# A minibinder against an ArsR family regulator

The target is a DNA-binding transcriptional regulator of the ArsR family.

Target sequence: MARAATTSDVFNAIAEPRRRDILMLLRSGDRPVNEVAQALGIPQPGASKHLRVLREVGLVQDRRAGKQRVYGLDASGLRTVHEWTGGFERFWNESFERLDAYLQKLKAERAAGDEPGIDDGAGPSGQESGGWR

Starting binder sequence: DPFPNEPEGIIFSFMDEAGDPKLKKQVESLEEQIKDEKENNKNIDKIIDLQIKLTRKSKEYFQSFFKKFYKMMFGNQ

Predicted complex (target, then binder):
Amino acid sequence: MARAATTSDVFNAIAEPRRRDILMLLRSGDRPVNEVAQALGIPQPGASKHLRVLREVGLVQDRRAGKQRVYGLDASGLRTVHEWTGGFERFWNESFERLDAYLQKLKAERAAGDEPGIDDGAGPSGQESGGWR
Amino acid sequence: DPFPNEPEGIIFSFMDEAGDPKLKKQVESLEEQIKDEKENNKNIDKIIDLQIKLTRKSKEYFQSFFKKFYKMMFGNQ
Repeated sequence: MARAATTSDVFNAIAEPRRRDILMLLRSGDRPVNEVAQALGIPQPGASKHLRVLREVGLVQDRRAGKQRVYGLDASGLRTVHEWTGGFERFWNESFERLDAYLQKLKAERAAGDEPGIDDGAGPSGQESGGWR
Repeated sequence: DPFPNEPEGIIFSFMDEAGDPKLKKQVESLEEQIKDEKENNKNIDKIIDLQIKLTRKSKEYFQSFFKKFYKMMFGNQ
């Protein structure tokens, strides 16, 4: 049995644009792999591989519907992503507020003649640019 | 490390495709201005002002990303 998917596994799975398109398609209903392939304009083996990745991380589920296997969104996996993303969004908002407050403090200290020793973009996050690098 | 368990690189990769591209370009422009100022002029007060702008624009960008991500994943009703 494969280990439980991590948050990193989920975001790796949705980093691929084709897999995001599959999730958007499935919002309107369960579909067999041939319909997924047709809607995305890709060969069926490629659609099957994308669906497998999405299933492995818990974002889609499959079931038999008569002779066909159909794929749909997995409500449980989507709820987990929603909860994690909300927590992550709060973390980022709070981090930006702390960084802004820190920079305002440095600006005020320099205007008052205090020299706090900033020299190359040392922010609370430790990032050298405003990104994640 | 602001992202100790599920590293930022994966979220960053997703954000490159899902965030507001106008805001992303504005963030990148501010990053370039800060890099240039650090390398060529080293005006600390200007660097601080640019970093404040970058922080606020980055917040706008991340907010735009989460709004689009939620719409993509869960729909808007």

All structures and outcomes here are computed predictions, not measurements, and real binding may differ.

## The binding faces of helices 1 and 3

The first candidate makes two replacements in binder helix 3, p.Gln51Met and p.Phe62Val, and is predicted to bind far worse than the starting design, which remains the incumbent. Originally, Gln51 rests against target Leu103, and Phe62 against target Trp92 and Phe96. The candidate cannot be placed reliably, so its contacts are unknown. Lost aromatic packing is a plausible cause, but the pair does not separate the two effects.

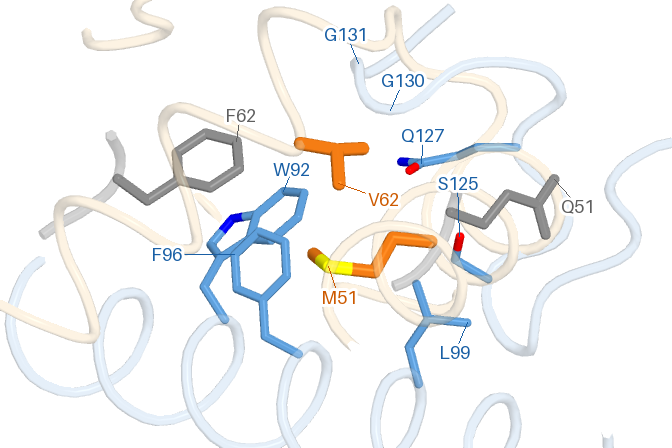
The p.Phe62Val and p.Gln51Met variant is laid onto the earlier pose near target Trp92, Phe96 and Leu99, with old side chains gray, new ones orange and target residues blue. Throughout, dashed lines are the polar contacts of just the one model drawn; only those that persist from model to model count as bonds in the text.

With p.Glu8Trp and p.Glu31Lys, the modelled interaction is essentially unchanged, and the incumbent stays. Neither binder glutamate has a steady partner beforehand. Trp8, in helix 1, reaches target Phe88 and Trp92, while Lys31, in helix 2, finds none. An added contact need not improve a design.

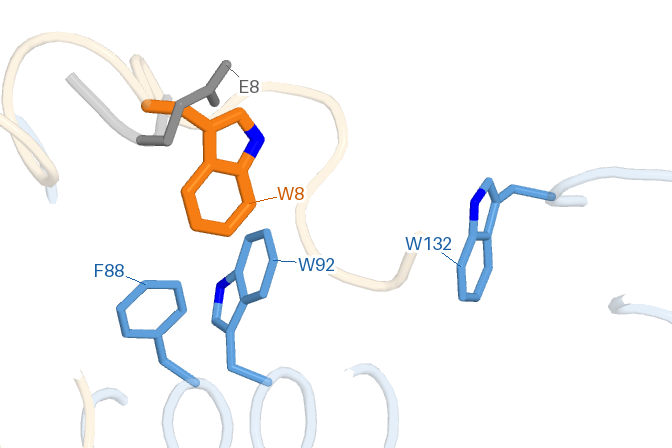
The p.Glu8Trp replacement is shown with target Phe88, Trp92 and Trp132.

Pairing p.Glu8Asp with p.Phe14Tyr weakens the modelled interaction. Binder position 8 has no lasting contact either way. In helix 1, Phe14 lies against target Ile14 and Arg20, whereas Tyr14 keeps only the arginine. Binder Ile10 also loses target Phe11, and binder Tyr70 loses target His82. A hydroxyl may suit this partly nonpolar site poorly, though Asp8 could contribute.

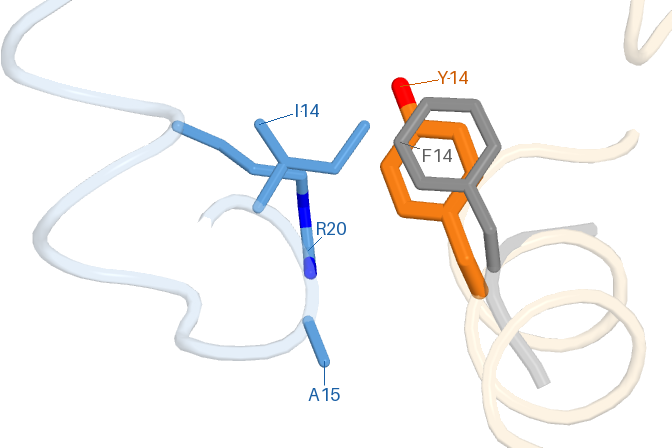
Target Ile14, Ala15 and Arg20 are drawn around p.Phe14Tyr.

A candidate carrying p.Phe69Tyr and p.Met72Ile in helix 3 is predicted to bind worse. Tyr69 retains the packing against target Ile14, Val81 and Thr85 and adds a hydrogen bond to that threonine. Ile72, like the methionine, meets target Arg20 and Met24. Nearby, binder Tyr70 gains packing against target Glu89 but loses its hydrogen bond to the backbone of target Gly86. Accommodating the new side chains may disturb their neighbour.

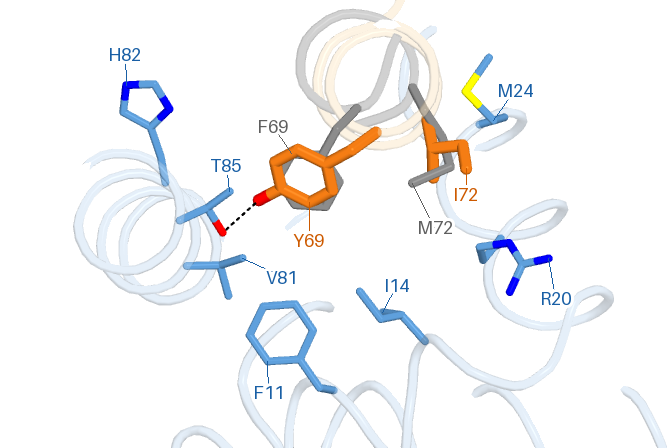
The p.Phe69Tyr and p.Met72Ile replacements appear with target Ile14, Arg20, Met24, Val81 and Thr85.

With p.Ile11Leu and p.Phe66Met, the modelled interaction gets much stronger, and both replacements enter the new incumbent. Leu11, in helix 1, touches the same target aromatics as the isoleucine: Phe11, Trp84 and Phe88. Met66, in helix 3, keeps target Phe88 and Glu89 but gives up Thr85. Binder Phe62 now reaches target Glu89, and binder Gln63 hydrogen-bonds to target Asn93. Leucine favors helices more than isoleucine does, and methionine is more flexible than phenylalanine, so either or both may improve the fit.

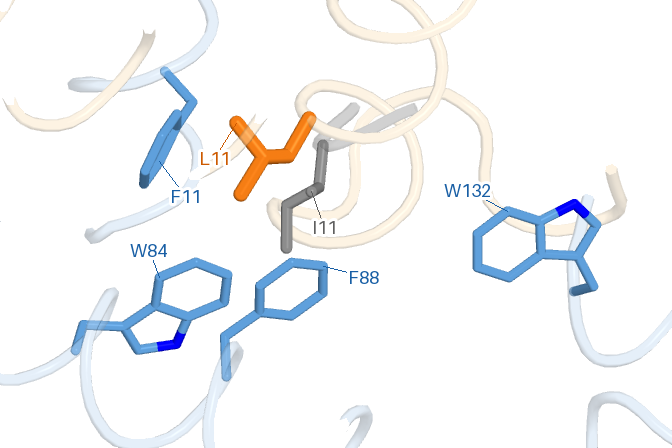
The p.Ile11Leu replacement is shown among target Phe11, Trp84, Phe88 and Trp132.

## The N-terminal loop and sites along the helices

The next candidate, p.Glu6Tyr, is predicted to bind worse than this incumbent. Glu6, in the binder's N-terminal loop, only grazes target Ser8. The tyrosine instead lies against target Trp84, and binder Phe3 gains target Trp84 and Gly87. These added contacts do not explain the decline.

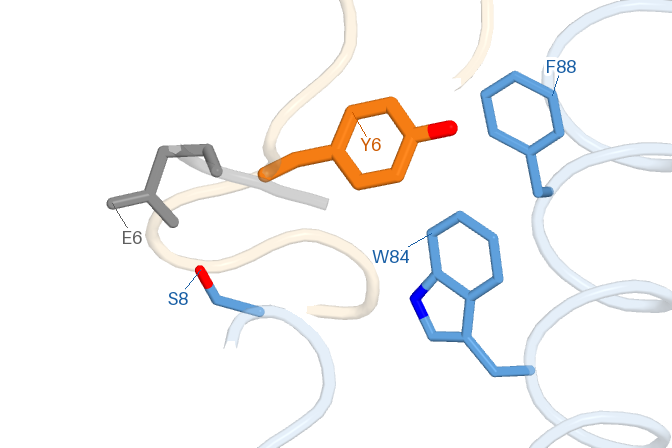
Target Ser8, Trp84 and Phe88 are drawn beside p.Glu6Tyr.

Combining p.Glu8Asp with p.Phe74Tyr makes the modelled interaction weaker. In the present incumbent, binder Glu8 touches target Trp84 and Phe88, and aspartate does likewise. Near the end of helix 3, Phe74 sits against target Leu78, Val81 and His82. Tyr74 keeps only the histidine, adding a hydrogen bond to its backbone, while binder Phe69 loses target Phe11. The polar bond may be poor compensation for nonpolar packing, although Asp8 is again not ruled out.

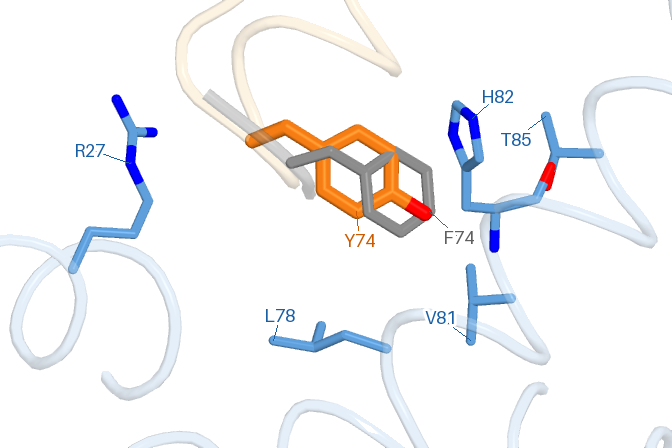
The p.Phe74Tyr replacement appears with target Leu78, Val81 and His82.

The candidate with p.Pro7Glu and p.Met66His is predicted to bind far worse. At the start of binder helix 1, Pro7 nestles among target Thr7, Ser8, Phe11 and Trp84, of which glutamate retains only Phe11. His66 trades target Phe88 for Thr85 and adds a hydrogen bond to target Glu89. Binder Phe12 and Met15 lose target Trp132, and binder Phe62 loses target Phe88. Both replacements bring polar groups to sites with aromatic neighbours, so either could be costly.

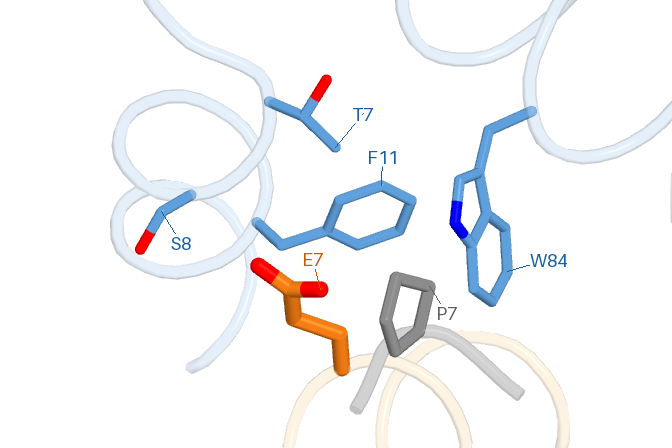
Target Thr7, Ser8, Phe11 and Trp84 are shown around p.Pro7Glu.

On its own, p.Glu6Phe weakens the modelled interaction. The ring packs against target Trp84 and Phe88, where the glutamate merely brushes target Ser8. Since tyrosine fares similarly, its hydroxyl is unlikely to be the problem. A bulky ring may distort the loop, but the contacts do not establish this.

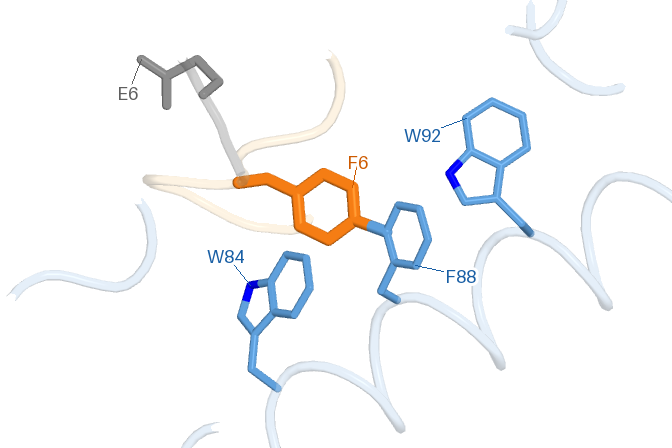
The p.Glu6Phe replacement is shown with target Trp84, Phe88 and Trp92, with the old binder laid onto the new pose.

After p.Ile52Met, predicted binding is about the same, and the incumbent stands. In helix 3, Ile52 touches target Leu103, and the longer methionine also reaches target Gln104 and Lys107. The cost of ordering a flexible side chain may offset the extra reach.

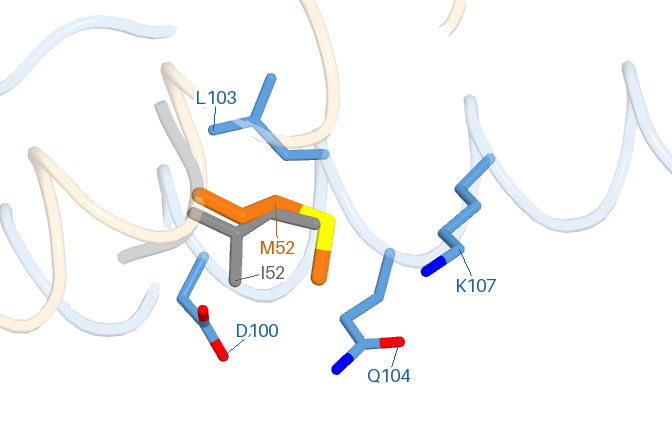
Target Asp100, Leu103, Gln104 and Lys107 are drawn near p.Ile52Met.

Together, p.Asp1Ser and p.Ala18Glu give a candidate that is predicted to bind better and becomes the incumbent. Neither original residue has a steady target contact. Ser1 now touches target Phe91, and Glu18, in helix 1, forms a salt bridge with target Arg20. Binder Pro2 also gains target Phe91, and binder Phe3 gains target Trp84 and Gly87. The benefit could come from charge pairing, a better seated loop or both.

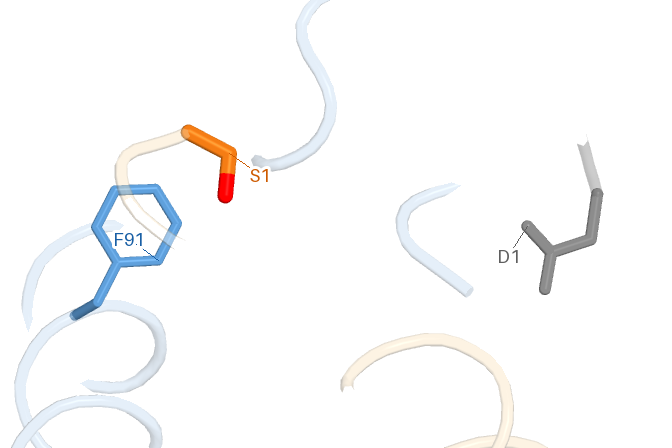
The p.Asp1Ser replacement appears beside target Phe91, with the old binder laid onto the new pose.

## The aromatic residues of helix 3

With p.Phe69Val and p.Phe74Thr, the modelled interaction gets weaker. Binder Phe69 covers target Phe11, Ile14 and Thr85, but valine hardly reaches Phe11 and Thr85. Binder Phe74 covers target Leu78, Val81 and His82, but threonine only skims target Arg27 and His82. Neighbouring methionines pick up some packing, while the salt bridge from binder Glu18 disappears. The smaller side chains probably leave this nonpolar surface underfilled.

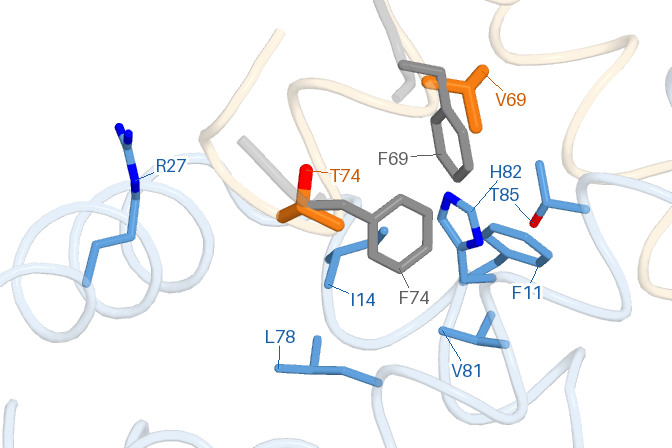
The p.Phe74Thr and p.Phe69Val replacements are shown with target Phe11, Ile14, Leu78, Val81, His82 and Thr85.

A candidate with p.Phe62Val alone is predicted to bind worse. In the incumbent, Phe62 contacts target Phe88, Glu89, Trp92, Phe96 and Trp132. Valine keeps only Phe96, and binder Phe3 also loses packing. This isolates one replacement from the first candidate, albeit in a different background, and suggests that the site needs a large side chain to span the target's rings.

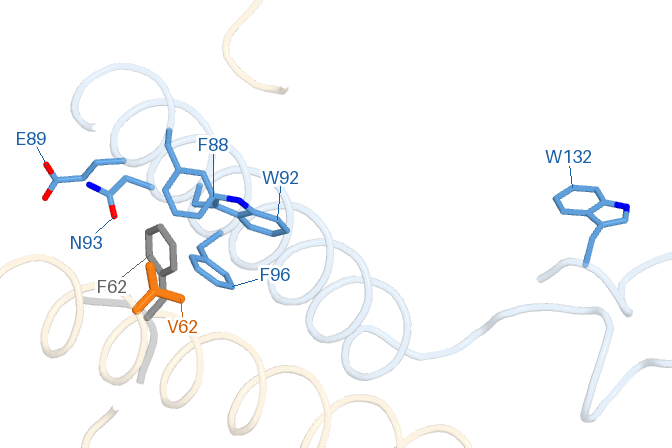
Target Phe88, Trp92, Phe96 and Trp132 are drawn around p.Phe62Val.

## Helix 1 and the loop before it

Introducing p.Phe3Pro leaves the modelled interaction about as strong as before, and the replacement is not kept. Binder Phe3 lies against target Trp84, Gly87, Phe88 and Phe91. Proline holds none of these steadily, and binder Pro2 loses target Phe91. This loop packing apparently contributes little, however extensive it looks.

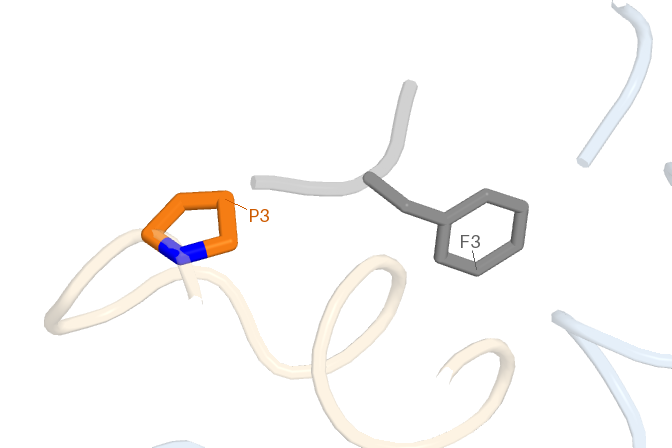
The p.Phe3Pro replacement is shown with the old binder laid onto the new pose and no target residue near enough to draw.

The pair p.Glu8Tyr and p.Val27Tyr yields a candidate predicted to bind worse. Binder Glu8 touches target Phe88 and Trp92 and hydrogen-bonds to the latter, whereas Tyr8 meets target Trp84 and Phe88 without that bond. In helix 2, Val27 scarcely reaches target Arg133, while Tyr27 packs against and hydrogen-bonds to target Trp132. Binder Phe3 loses contacts too, though the previous candidate suggests these matter little. The missing Glu8 bond may count, but either tyrosine could be responsible.

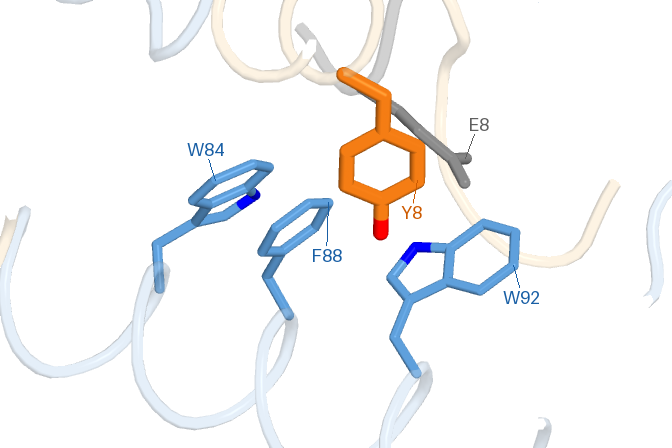
Target Trp84, Phe88 and Trp92 appear beside p.Glu8Tyr.

With p.Phe14Ile, the modelled interaction gets stronger, making this candidate the incumbent. Beforehand, binder Phe14 touches only target Ile14. The isoleucine keeps that contact and adds target Arg20. The loop shifts as well: the backbone of binder Asn5 hydrogen-bonds to target Asn12, binder Glu6 bonds to target Ser8, and binder Pro2 and Phe3 lose packing. Taken with the earlier tyrosine, this suggests that a compact aliphatic group fits better here than a ring.

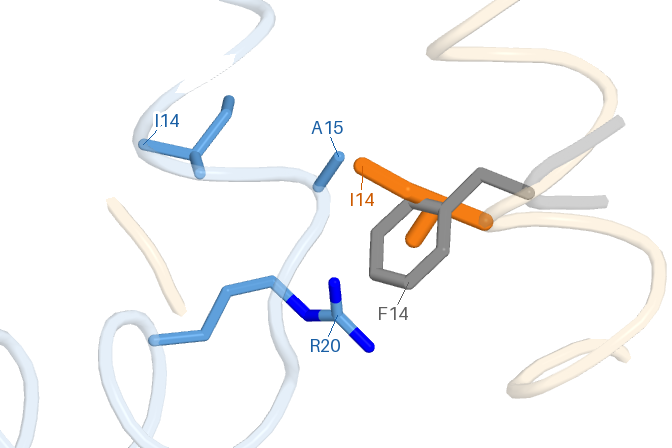
The binder's p.Phe14Ile replacement is shown with target Ile14, Ala15 and Arg20.

The p.Glu6Arg candidate is predicted to bind about as well as the incumbent, which stays. Arginine gives up the hydrogen bond to target Ser8 without finding a steady partner, and binder Asn5 loses its bond too. Elsewhere, binder Tyr70 gains target His82, and the backbone of binder Phe74 bonds to target Arg27. The loop's hydrogen bonds may be dispensable, or these gains may balance their loss.

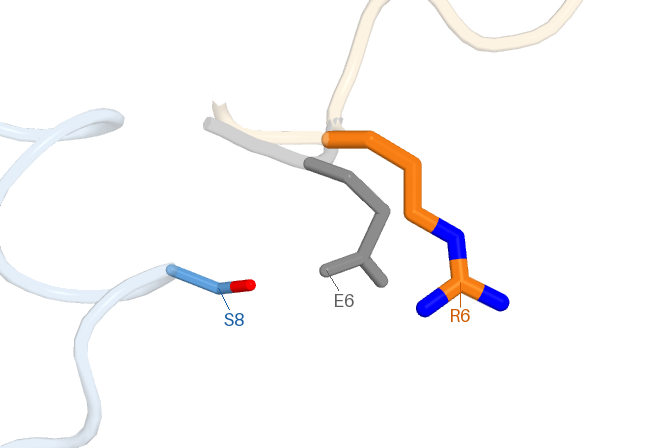
Target Ser8 is drawn next to p.Glu6Arg.

## The interface as a whole

The best design of the series carries p.Asp1Ser, p.Ile11Leu, p.Phe14Ile, p.Ala18Glu and p.Phe66Met. It is predicted to bind far better than the start, with a confidently modelled interface.

Final binder sequence: SPFPNEPEGILFSIMDEEGDPKLKKQVESLEEQIKDEKENNKNIDKIIDLQIKLTRKSKEYFQSFMKKFYKMMFGNQ

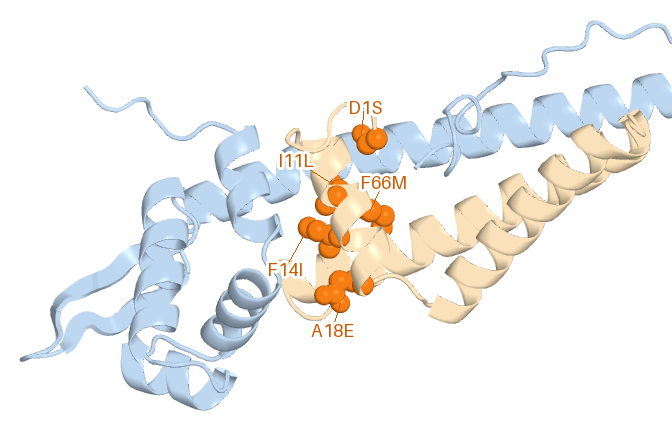
The whole final complex shows the target in pale blue, the binder in pale orange and the side chains that differ from the start as orange spheres.

The predictions favor a well-fitted nonpolar core. On binder helix 1, that means Pro7 and Leu11 against the target patch around Phe11 and Trp84, and a compact isoleucine at position 14 against target Ile14 and Arg20. On helix 3, it means a large ring at position 62 among the target's aromatics, Met66 beside target Phe88, and Phe69 and Phe74 over the surface around target Val81. Of these binder positions, only 14 and 62 are tested singly, so the other preferences are less certain.

Around the core, the favored model pairs opposite charges. Binder Glu17 and Glu18 meet target Arg20, while binder Glu31, Asp45, Asp49, Arg56 and Lys59 meet target Arg133, Arg110, Lys107, Asp100 and Glu97, respectively. The individual value of these salt bridges is not established.

The predictions argue against shrinking binder Phe62 to valine or placing phenylalanine or tyrosine at position 6. Paired replacements also caution against polar side chains at binder positions 7 and 66, tyrosine at 14, 69 and 74, and small residues at 69 and 74. Proline at 3, arginine at 6 and methionine at 52 are tolerated without predicted gain. Against this target, the fit of the core appears to matter more than extra contacts at its edges.